# Side-chain swaps in a minibinder against Arabidopsis WHY3

WHY3 is a single-stranded DNA-binding protein from the chloroplasts of *Arabidopsis thaliana*. The site is a stretch of β-sheet and its flanking loops, where hydrophobic side chains sit among charged ones.

Target sequence: QNAEVSSPRFYVGHSIYKGKAALTIEPRAPEFVALESGAFKLTKEGFLLLQFAPAAGVRQYDWSRKQVFSLSVTEIGNLVSLGPRESCEFFHDPFKGKGSDEGKVRKVLKVEPLPDGSGRFFNLSVQNKLLNVDESVYIPITKAEFAVLISAFNFVLPHLIGWSAFANSIKPEDSNRLNNASPKYGGDYEWSR

Starting minibinder, 73 residues: MRYAVFFEDESYEFFDDEEKFVSILLKDDKVVEAYINRSNLNKDLLSSLGFLKYDEEKDTFISDKGFVVYIIN

Predicted starting complex, target first:
């Protein structure tokens, strides 16, 4: 009965639907651990979950065939910093460091400008030797759609590295406290230091 | 490996205990796919769980949460 103390979770995201595929992008929160001092330490940065689903008919998508790619903070940084004609490519091995299964699943996300300058392709390729599967799902993203994504990515980055927890902890301090508790810095406060 | 579960952050976990494997699939909302070694497949049990439906064409189980359970050798 005492196992349920966690805060509510929020599932938010943004979806782009095209004739051959849909792309959904959702943020995932960073994780923390409590230290003996009572402080909290970031143990895992947040990420963006990308889900690609191939079309299954008019305005229908087969989510049972979805392919997943999680963008790390550094990968998001590479993506948001792209120039107009630049491409980026990210490689993931979900079994990396996992013994005999390492290398059996390989994922590559490519983000490339469209030749006519109208936007970009997002192309996720997955090789899965456990299933003898080699699939690609791609979706063309217009300039406007890409601009929305870049704006959202830039907004979420500080949250994914846990700085919102720091920001929420910042409180004004009353420098004229009634009791004369020793200043933490011996008279070396912010600007008085 | 008897059972494996992949999560949204692209981590995964191995199990030897079928009950723990099923419990994770049922309770954890971060599962994106899972694997069962065919030698450990209990098709009748999995079909009876109510949240998994066997897809005869692909020889997989599809969950009502949208992830797939693959059968491997």
């Amino acid at each position: 009965q005492n196992a349920e103390v966690s805060s509510p979770r929020f599932y938010v995201g943004h979806s782009i639907y095209k004739g051959k595929a849909a792309l959904t992008i959702e943020p995932r929160a960073p994780e923390f651990v409590a230290l003996e001092s009572g402080a909290f330490k970031l143990t895992k940065e947040g990420f963006l979950l990308l889900q690609f689903a191939p079309a299954a008919g008019v305005r229908q998508y087969d989510w049972s065939r979805k392919q997943v790619f999680s963008l790390s903070v550094t990968e998001i940084g590479n993506l948001v910093s792209l120039g107009p004609r630049e491409s980026c490519e990210f490689f993931h091995d979900p079994f990396k460091g996992k013994g005999s299964d390492e290398g059996k699943v390989r994922k590559v996300l490519k983000v490339e400008p469209l030749p006519d300058g109208s936007g970009r392709f997002f192309n996720l390729s997955v090789q899965n030797k456990l299933l003898n599967v080699d699939e690609s799902v791609y979706i063309p993203i217009t300039k406007a759609e890409f601009a929305v994504l870049i704006s959202a990515f830039n907004f979420v980055l500080p949250h994914l590295i846990g700085w919102s927890a720091f920001a929420n902890s910042i409180k004004p301090e009353d420098s004229n406290r009634l009791n004369n508790a020793s200043p933490k810095y011996g008279g070396d406060y912010e600007w008085s230091r | 490996m008897r059972y494996a579960v992949f999560f949204e952050d692209e981590s995964y976990e191995f199990f030897d205990d079928e009950e723990k494997f099923v419990s994770i699939l049922l309770k954890d909302d971060k599962v994106v796919e899972a694997y069962i070694n065919r030698s450990n497949l209990n098709k009748d049990l999995l079909s009876s769980l109510g949240f998994l439906k066997y897809d005869e064409e692909k020889d997989t189980f599809i969950s009502d949460k949208g992830f797939v359970v693959y059968i491997i050798n």

At the outset, the binder's acidic loop residues E8 and D9 pair with target R28 and K44. Binder F6 and Y12 lie against target P94 and F95, while binder Y35, Y70 and I72 cover target L130 and L131. All structures and outcomes here are computational predictions, not measurements. Each mutant is built on the best design so far, called the parent sequence.

## 1. E10Y

For the binder carrying E10Y, predicted association is disfavored relative to the parent sequence. Binder E10, on strand 2, rests against target S70 and hydrogen-bonds to target H92. With tyrosine, the binder cannot be placed reliably, perhaps because the ring is too bulky for this polar spot. E10 stays.

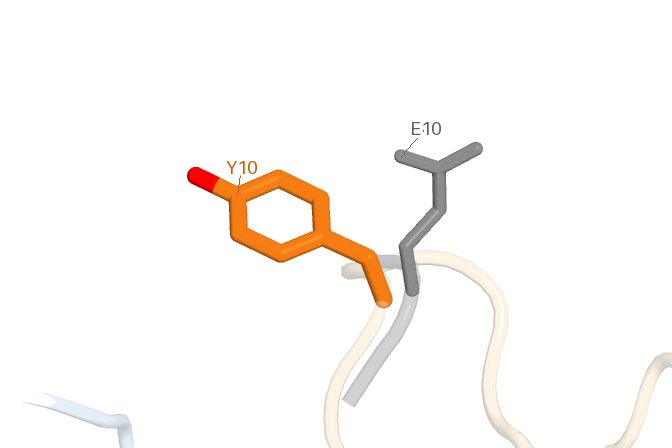
E10Y, with the old binder overlaid on the new pose, the old side chain gray and the new orange; target residues, blue in close-ups, are too distant to appear here. Each close-up shows one of several predicted models, with close polar atoms joined by dashes; the description keeps to bonds found in a majority of the models.

## 2. F14M

F14M is predicted to bind better. On binder strand 2, phenylalanine only grazes target D101, whereas methionine settles against both D101 and F95 of the target. A flexible chain probably follows this loop more easily than a rigid ring. The swap is kept.

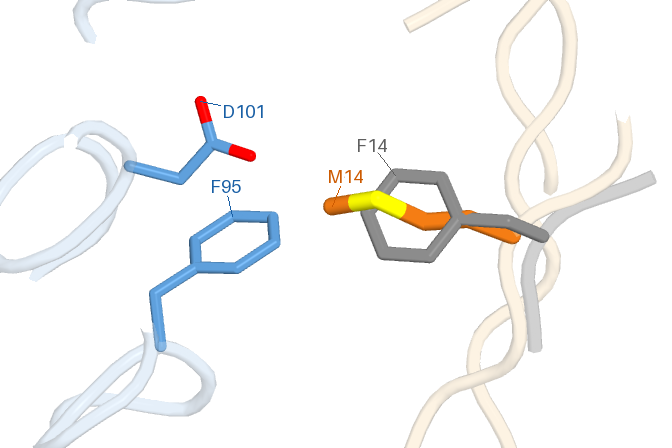
F14M beside target F95 and D101.

## 3. M14R+K58T

In the modelled complex, M14R+K58T binds more favorably than the parent sequence. Arginine trades methionine's packing for a salt bridge to target D101. In a binder loop, T58 gives up lysine's salt bridge to target D62 and hydrogen bond to target S64, while binder E10 gains contact with target F69. The new charge pair is a plausible cause, but this mutant cannot separate the swaps. Both are carried forward.

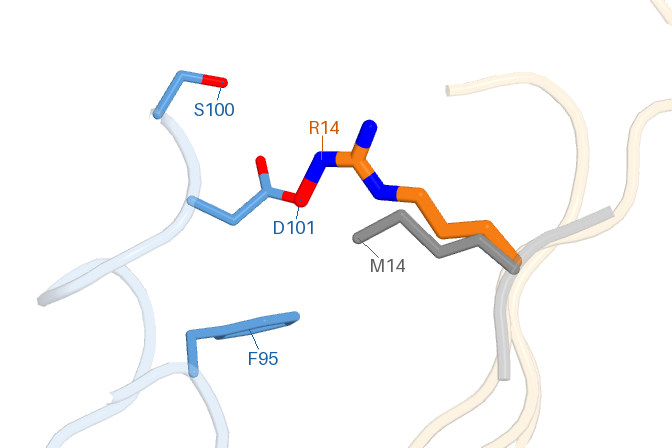
M14R with target F95, S100 and D101.

## 4. F6Q+Y35L

F6Q+Y35L is expected to strongly disfavor complex formation. Binder F6, on strand 1, covers target P94 and F95. Binder Y35, on strand 3, hydrogen-bonds to target N128 and leans on target L130 and L131. The mutant has no dependable pose. Glutamine offers less hydrophobic surface and leucine lacks the hydroxyl, so either could be responsible; neither is kept.

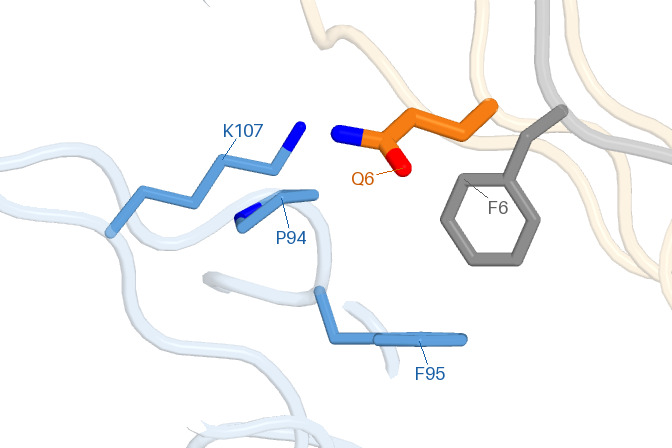
F6Q with target P94, F95 and K107.

## 5. F61Y+Y70A

With F61Y+Y70A, computed association is less favorable. Binder position 61, on strand 5, makes no lasting target contact either way. On strand 6, alanine still touches target L131, presumably covering less of it than tyrosine. Binder I62 gains target S64, but binder E8 loses its backbone hydrogen bond to target S70, and binder E10 its packing against target F69 and S70. The pair is dropped, with the blame unresolved.

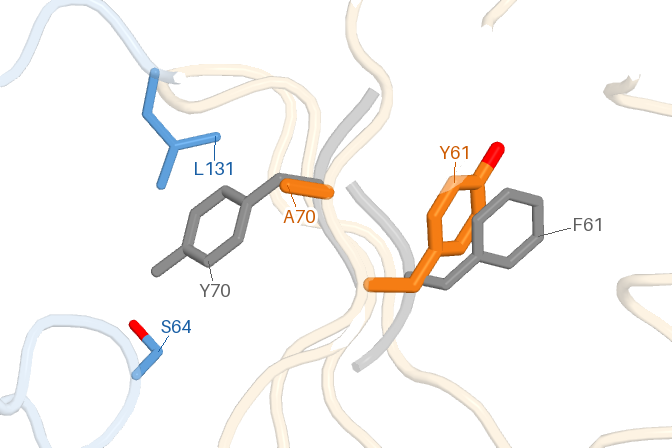
Y70A and F61Y with target S64 and L131.

## 6. D9M

For D9M, the prediction is far worse binding. Binder D9, in the loop between strands 1 and 2, lies against target F47 and forms a salt bridge with target K44. Methionine yields no trustworthy placement, suggesting that hydrophobic bulk cannot replace the carboxylate. D9 stays.

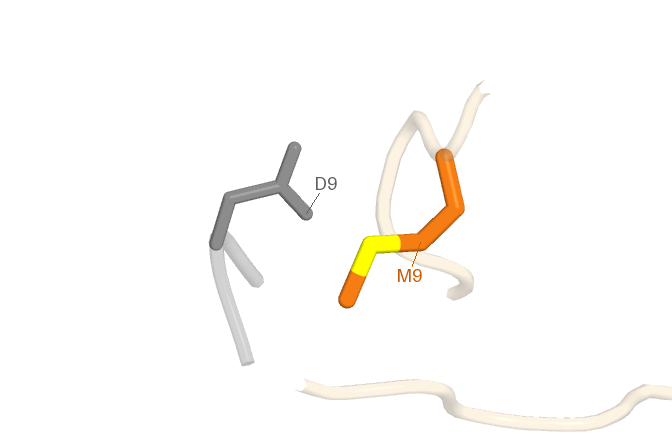
D9M, with the old binder overlaid on the new pose and no target residue near enough to draw.

## 7. R14T

As modelled, R14T binds less favorably than the parent sequence. The short, neutral threonine loses the salt bridge to target D101 and finds no other partner. The contacts from binder E8 to target S70 and binder E10 to target F69 also go. Reach and charge appear useful here, and R14 stays.

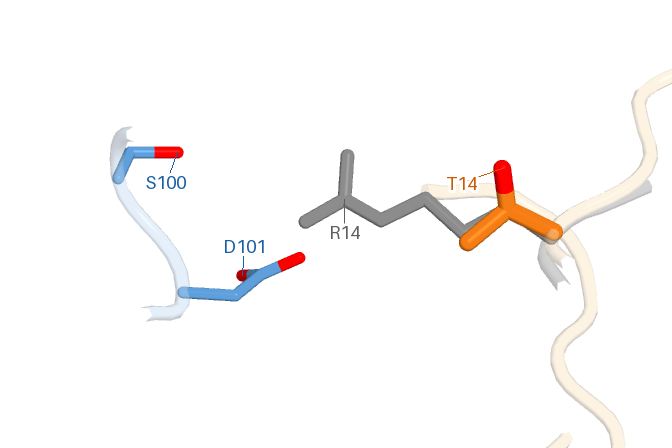
R14T near target S100 and D101.

## 8. M1K+V32W

M1K+V32W is predicted to hinder complex formation severely. The binder's N-terminal M1 only brushes target D101 and L130, while its V32, on strand 3, sits against target V68. The mutant's pose is uncertain. Tryptophan may crowd a space suited to valine, though the lysine could also contribute. Both are discarded.

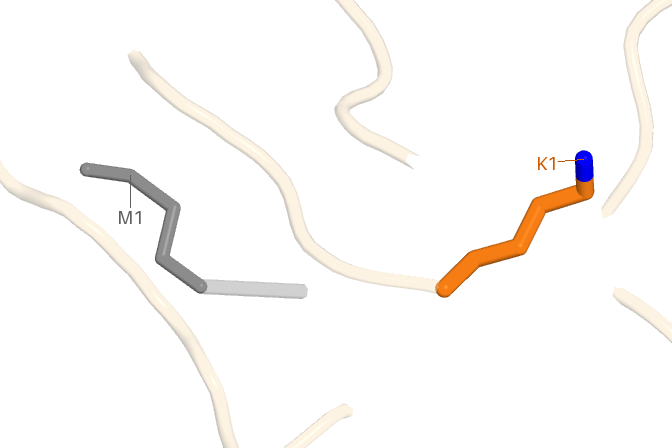
M1K, with the old binder superposed on the new pose and no target residue in range.

## 9. L45I

For the binder carrying L45I, predicted association is on par with the parent sequence. Neither isomer, on binder helix 2, holds a contact with the target. Binder E10 loses its packing against target F69 and S70, so that packing alone seems to matter little. L45 stays.

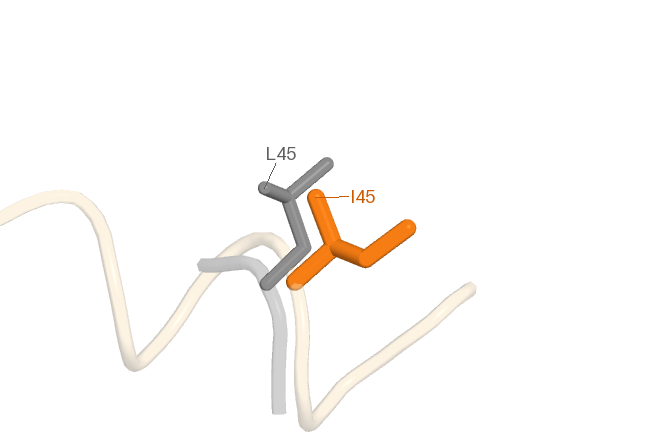
L45I, with no target residue close enough to show.

## 10. D9Q

D9Q comes out far worse in predicted binding. Glutamine is polar but cannot reproduce the salt bridge to target K44, and no reliable pose emerges. Since both a hydrophobic and a polar replacement fare badly, the binder loop probably needs aspartate's charge, its short length, or both. The swap is dropped.

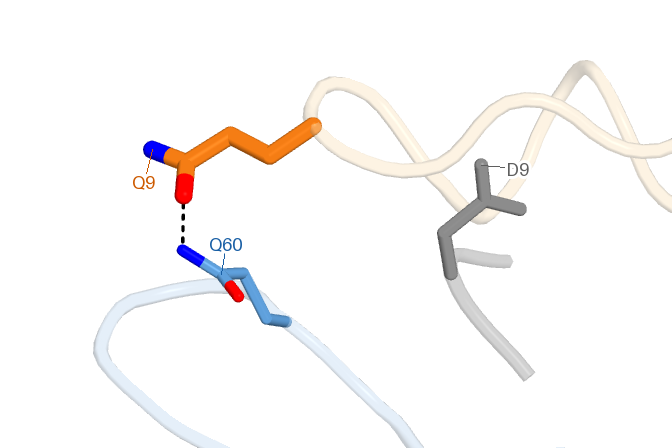
D9Q near target Q60, with the old binder overlaid on the new pose.

## 11. E8W+D9Q

In the computed complex, E8W+D9Q binds far less favorably. Binder E8 normally stretches across target F47 and L49 to pair with target R28, so this mutant removes both of the loop's salt bridges, and its placement is unresolved. D9Q is already very damaging alone, leaving the tryptophan's share unknown. Neither is kept.

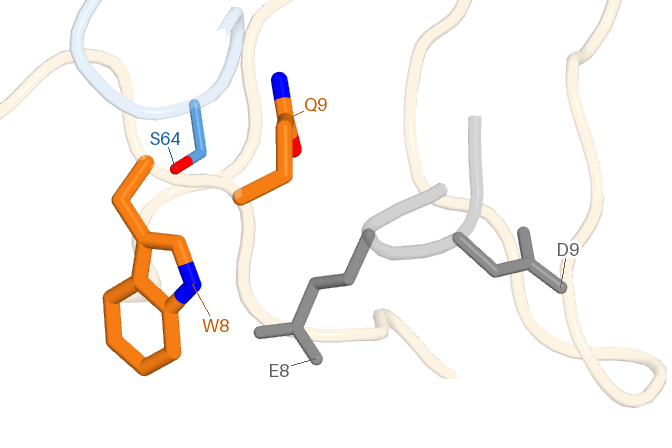
E8W and D9Q with target S64, the old binder superposed on the new pose.

## 12. M1V

M1V is expected to disfavor complex formation. Valine loses methionine's glancing contacts with target D101 and L130. Binder F6 also leaves target F95, and binder I72 leaves target L130. New hydrogen bonds, from binder Y12 to target K98 through backbone and from binder D29 to target Q1, apparently do not compensate. M1 may support the surrounding hydrophobic packing, and it stays.

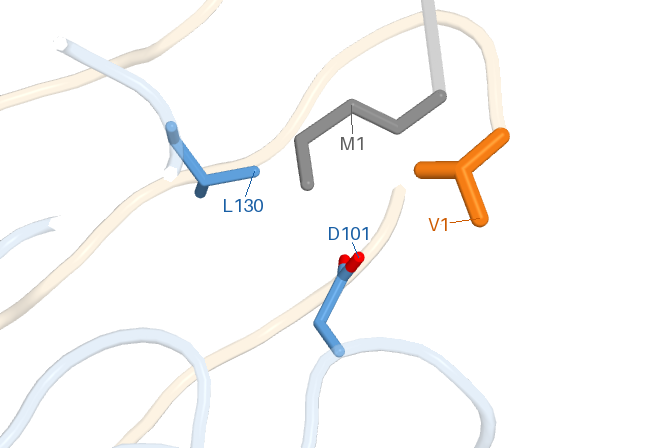
M1V with target D101 and L130.

## 13. A4I+R14F

With A4I+R14F, predicted association is strongly disfavored. Binder A4, on strand 1, has no persistent target contact, so isoleucine might disturb the binder's own packing. Phenylalanine removes the charge that pairs with target D101. Without a credible pose or either swap tried alone on this parent sequence, the cost cannot be divided. Both are dropped.

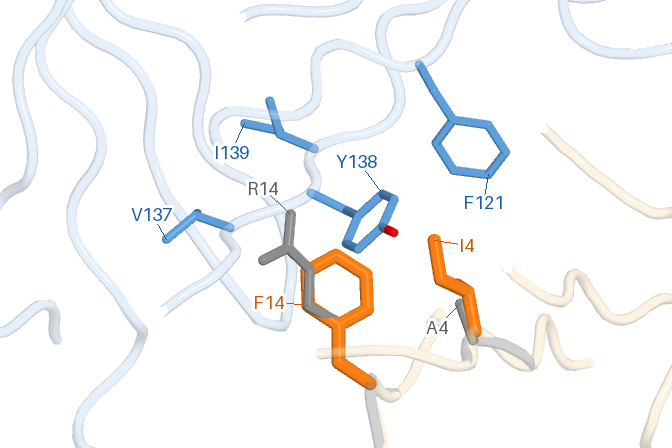
R14F and A4I with target F121, V137, Y138 and I139, the old binder overlaid on the new pose.

## 14. R14Y

For R14Y, the computed result is worse binding. Tyrosine lies against target F95 but offers target D101 only a hydrogen bond. Binder Y12 gains target P94, and binder K30 and D55 form salt bridges with target E4 and R65. However, binder E8, D9 and E10 each lose a contact, with target S70, K44 and F69 respectively. As with threonine, a neutral residue seems a poor substitute for the charge pair, and R14 stays.

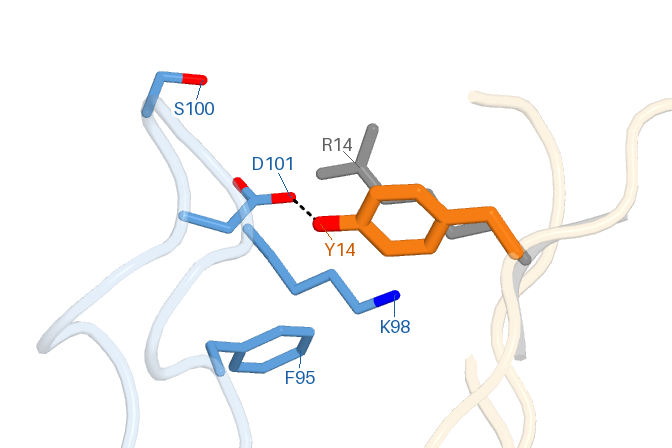
R14Y among target F95, K98, S100 and D101.

## 15. Y12V

In the modelled complex, Y12V binds far more favorably than the parent sequence. On binder strand 2, tyrosine touches target F95 and K98; valine keeps both and adds P94. Binder F6 now reaches target V105, and binder R14 lies along target F95 and K98. The smaller, β-branched residue suits a strand and probably lets the target loop nestle closer. It is kept.

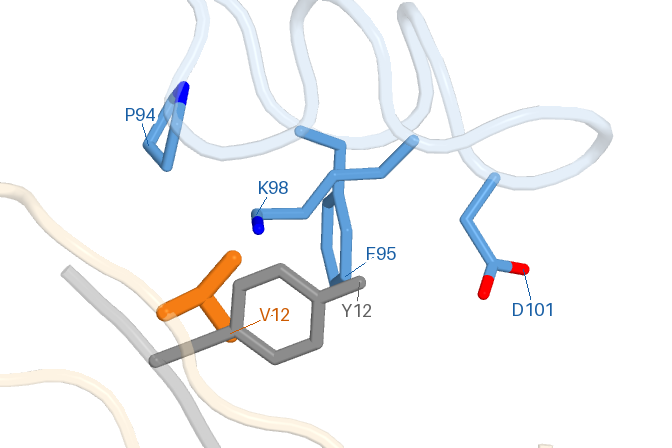
Y12V with target P94, F95, K98 and D101.

## 16. E8F

E8F is predicted to weaken complex formation greatly. Phenylalanine still touches target R28 and L49 and keeps the backbone hydrogen bond to target S70, but loses the R28 salt bridge and the F47 contact. Binder D29 also parts from target R9, and binder V32 from target V68. Packing without the charge appears insufficient, so E8 stays.

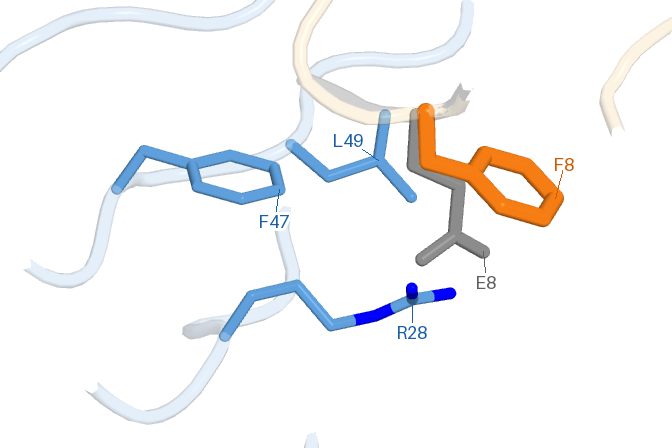
E8F with target R28, F47 and L49.

## The resulting design and what WHY3 wants

The best design carries Y12V+F14R+K58T. It has a confidently modelled interface and is predicted to bind far better than the start.

Final sequence: MRYAVFFEDESVERFDDEEKFVSILLKDDKVVEAYINRSNLNKDLLSSLGFLKYDEETDTFISDKGFVVYIIN

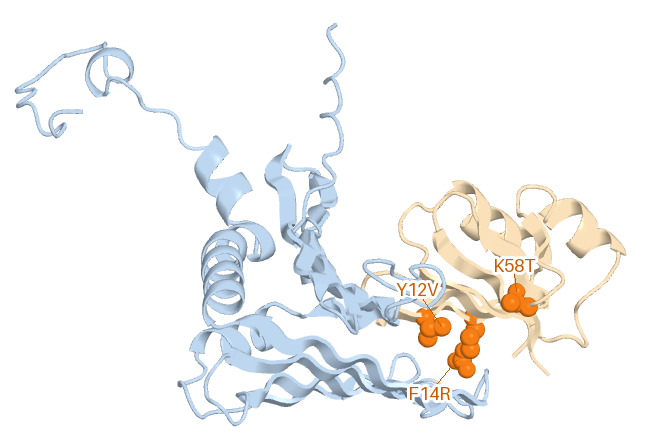
The whole final complex, with the target pale blue, the binder pale orange and side chains that differ from the start as orange spheres.

The predictions favor an acidic run at binder positions 8 to 10: glutamate for target R28, aspartate for target K44, and glutamate for target H92 and K107. Every neutral replacement tried there is disfavored, even with hydrophobic target residues close by.

Against the target loop from P94 to D101, they favor a compact hydrophobic residue at binder position 12 and a long, positive one at 14. Tyrosine does less well at both, and threonine falls short at 14.

They also favor keeping the binder's hydrophobic contacts: M1 and F6 around target F95 and L130, V32 on target V68, and Y35 and Y70 on target L131. Of these, only M1 is tested alone, so the case for the others is less certain. The changes to avoid are neutralizing the acidic run or R14 and, more tentatively, shrinking those aromatics or enlarging V32.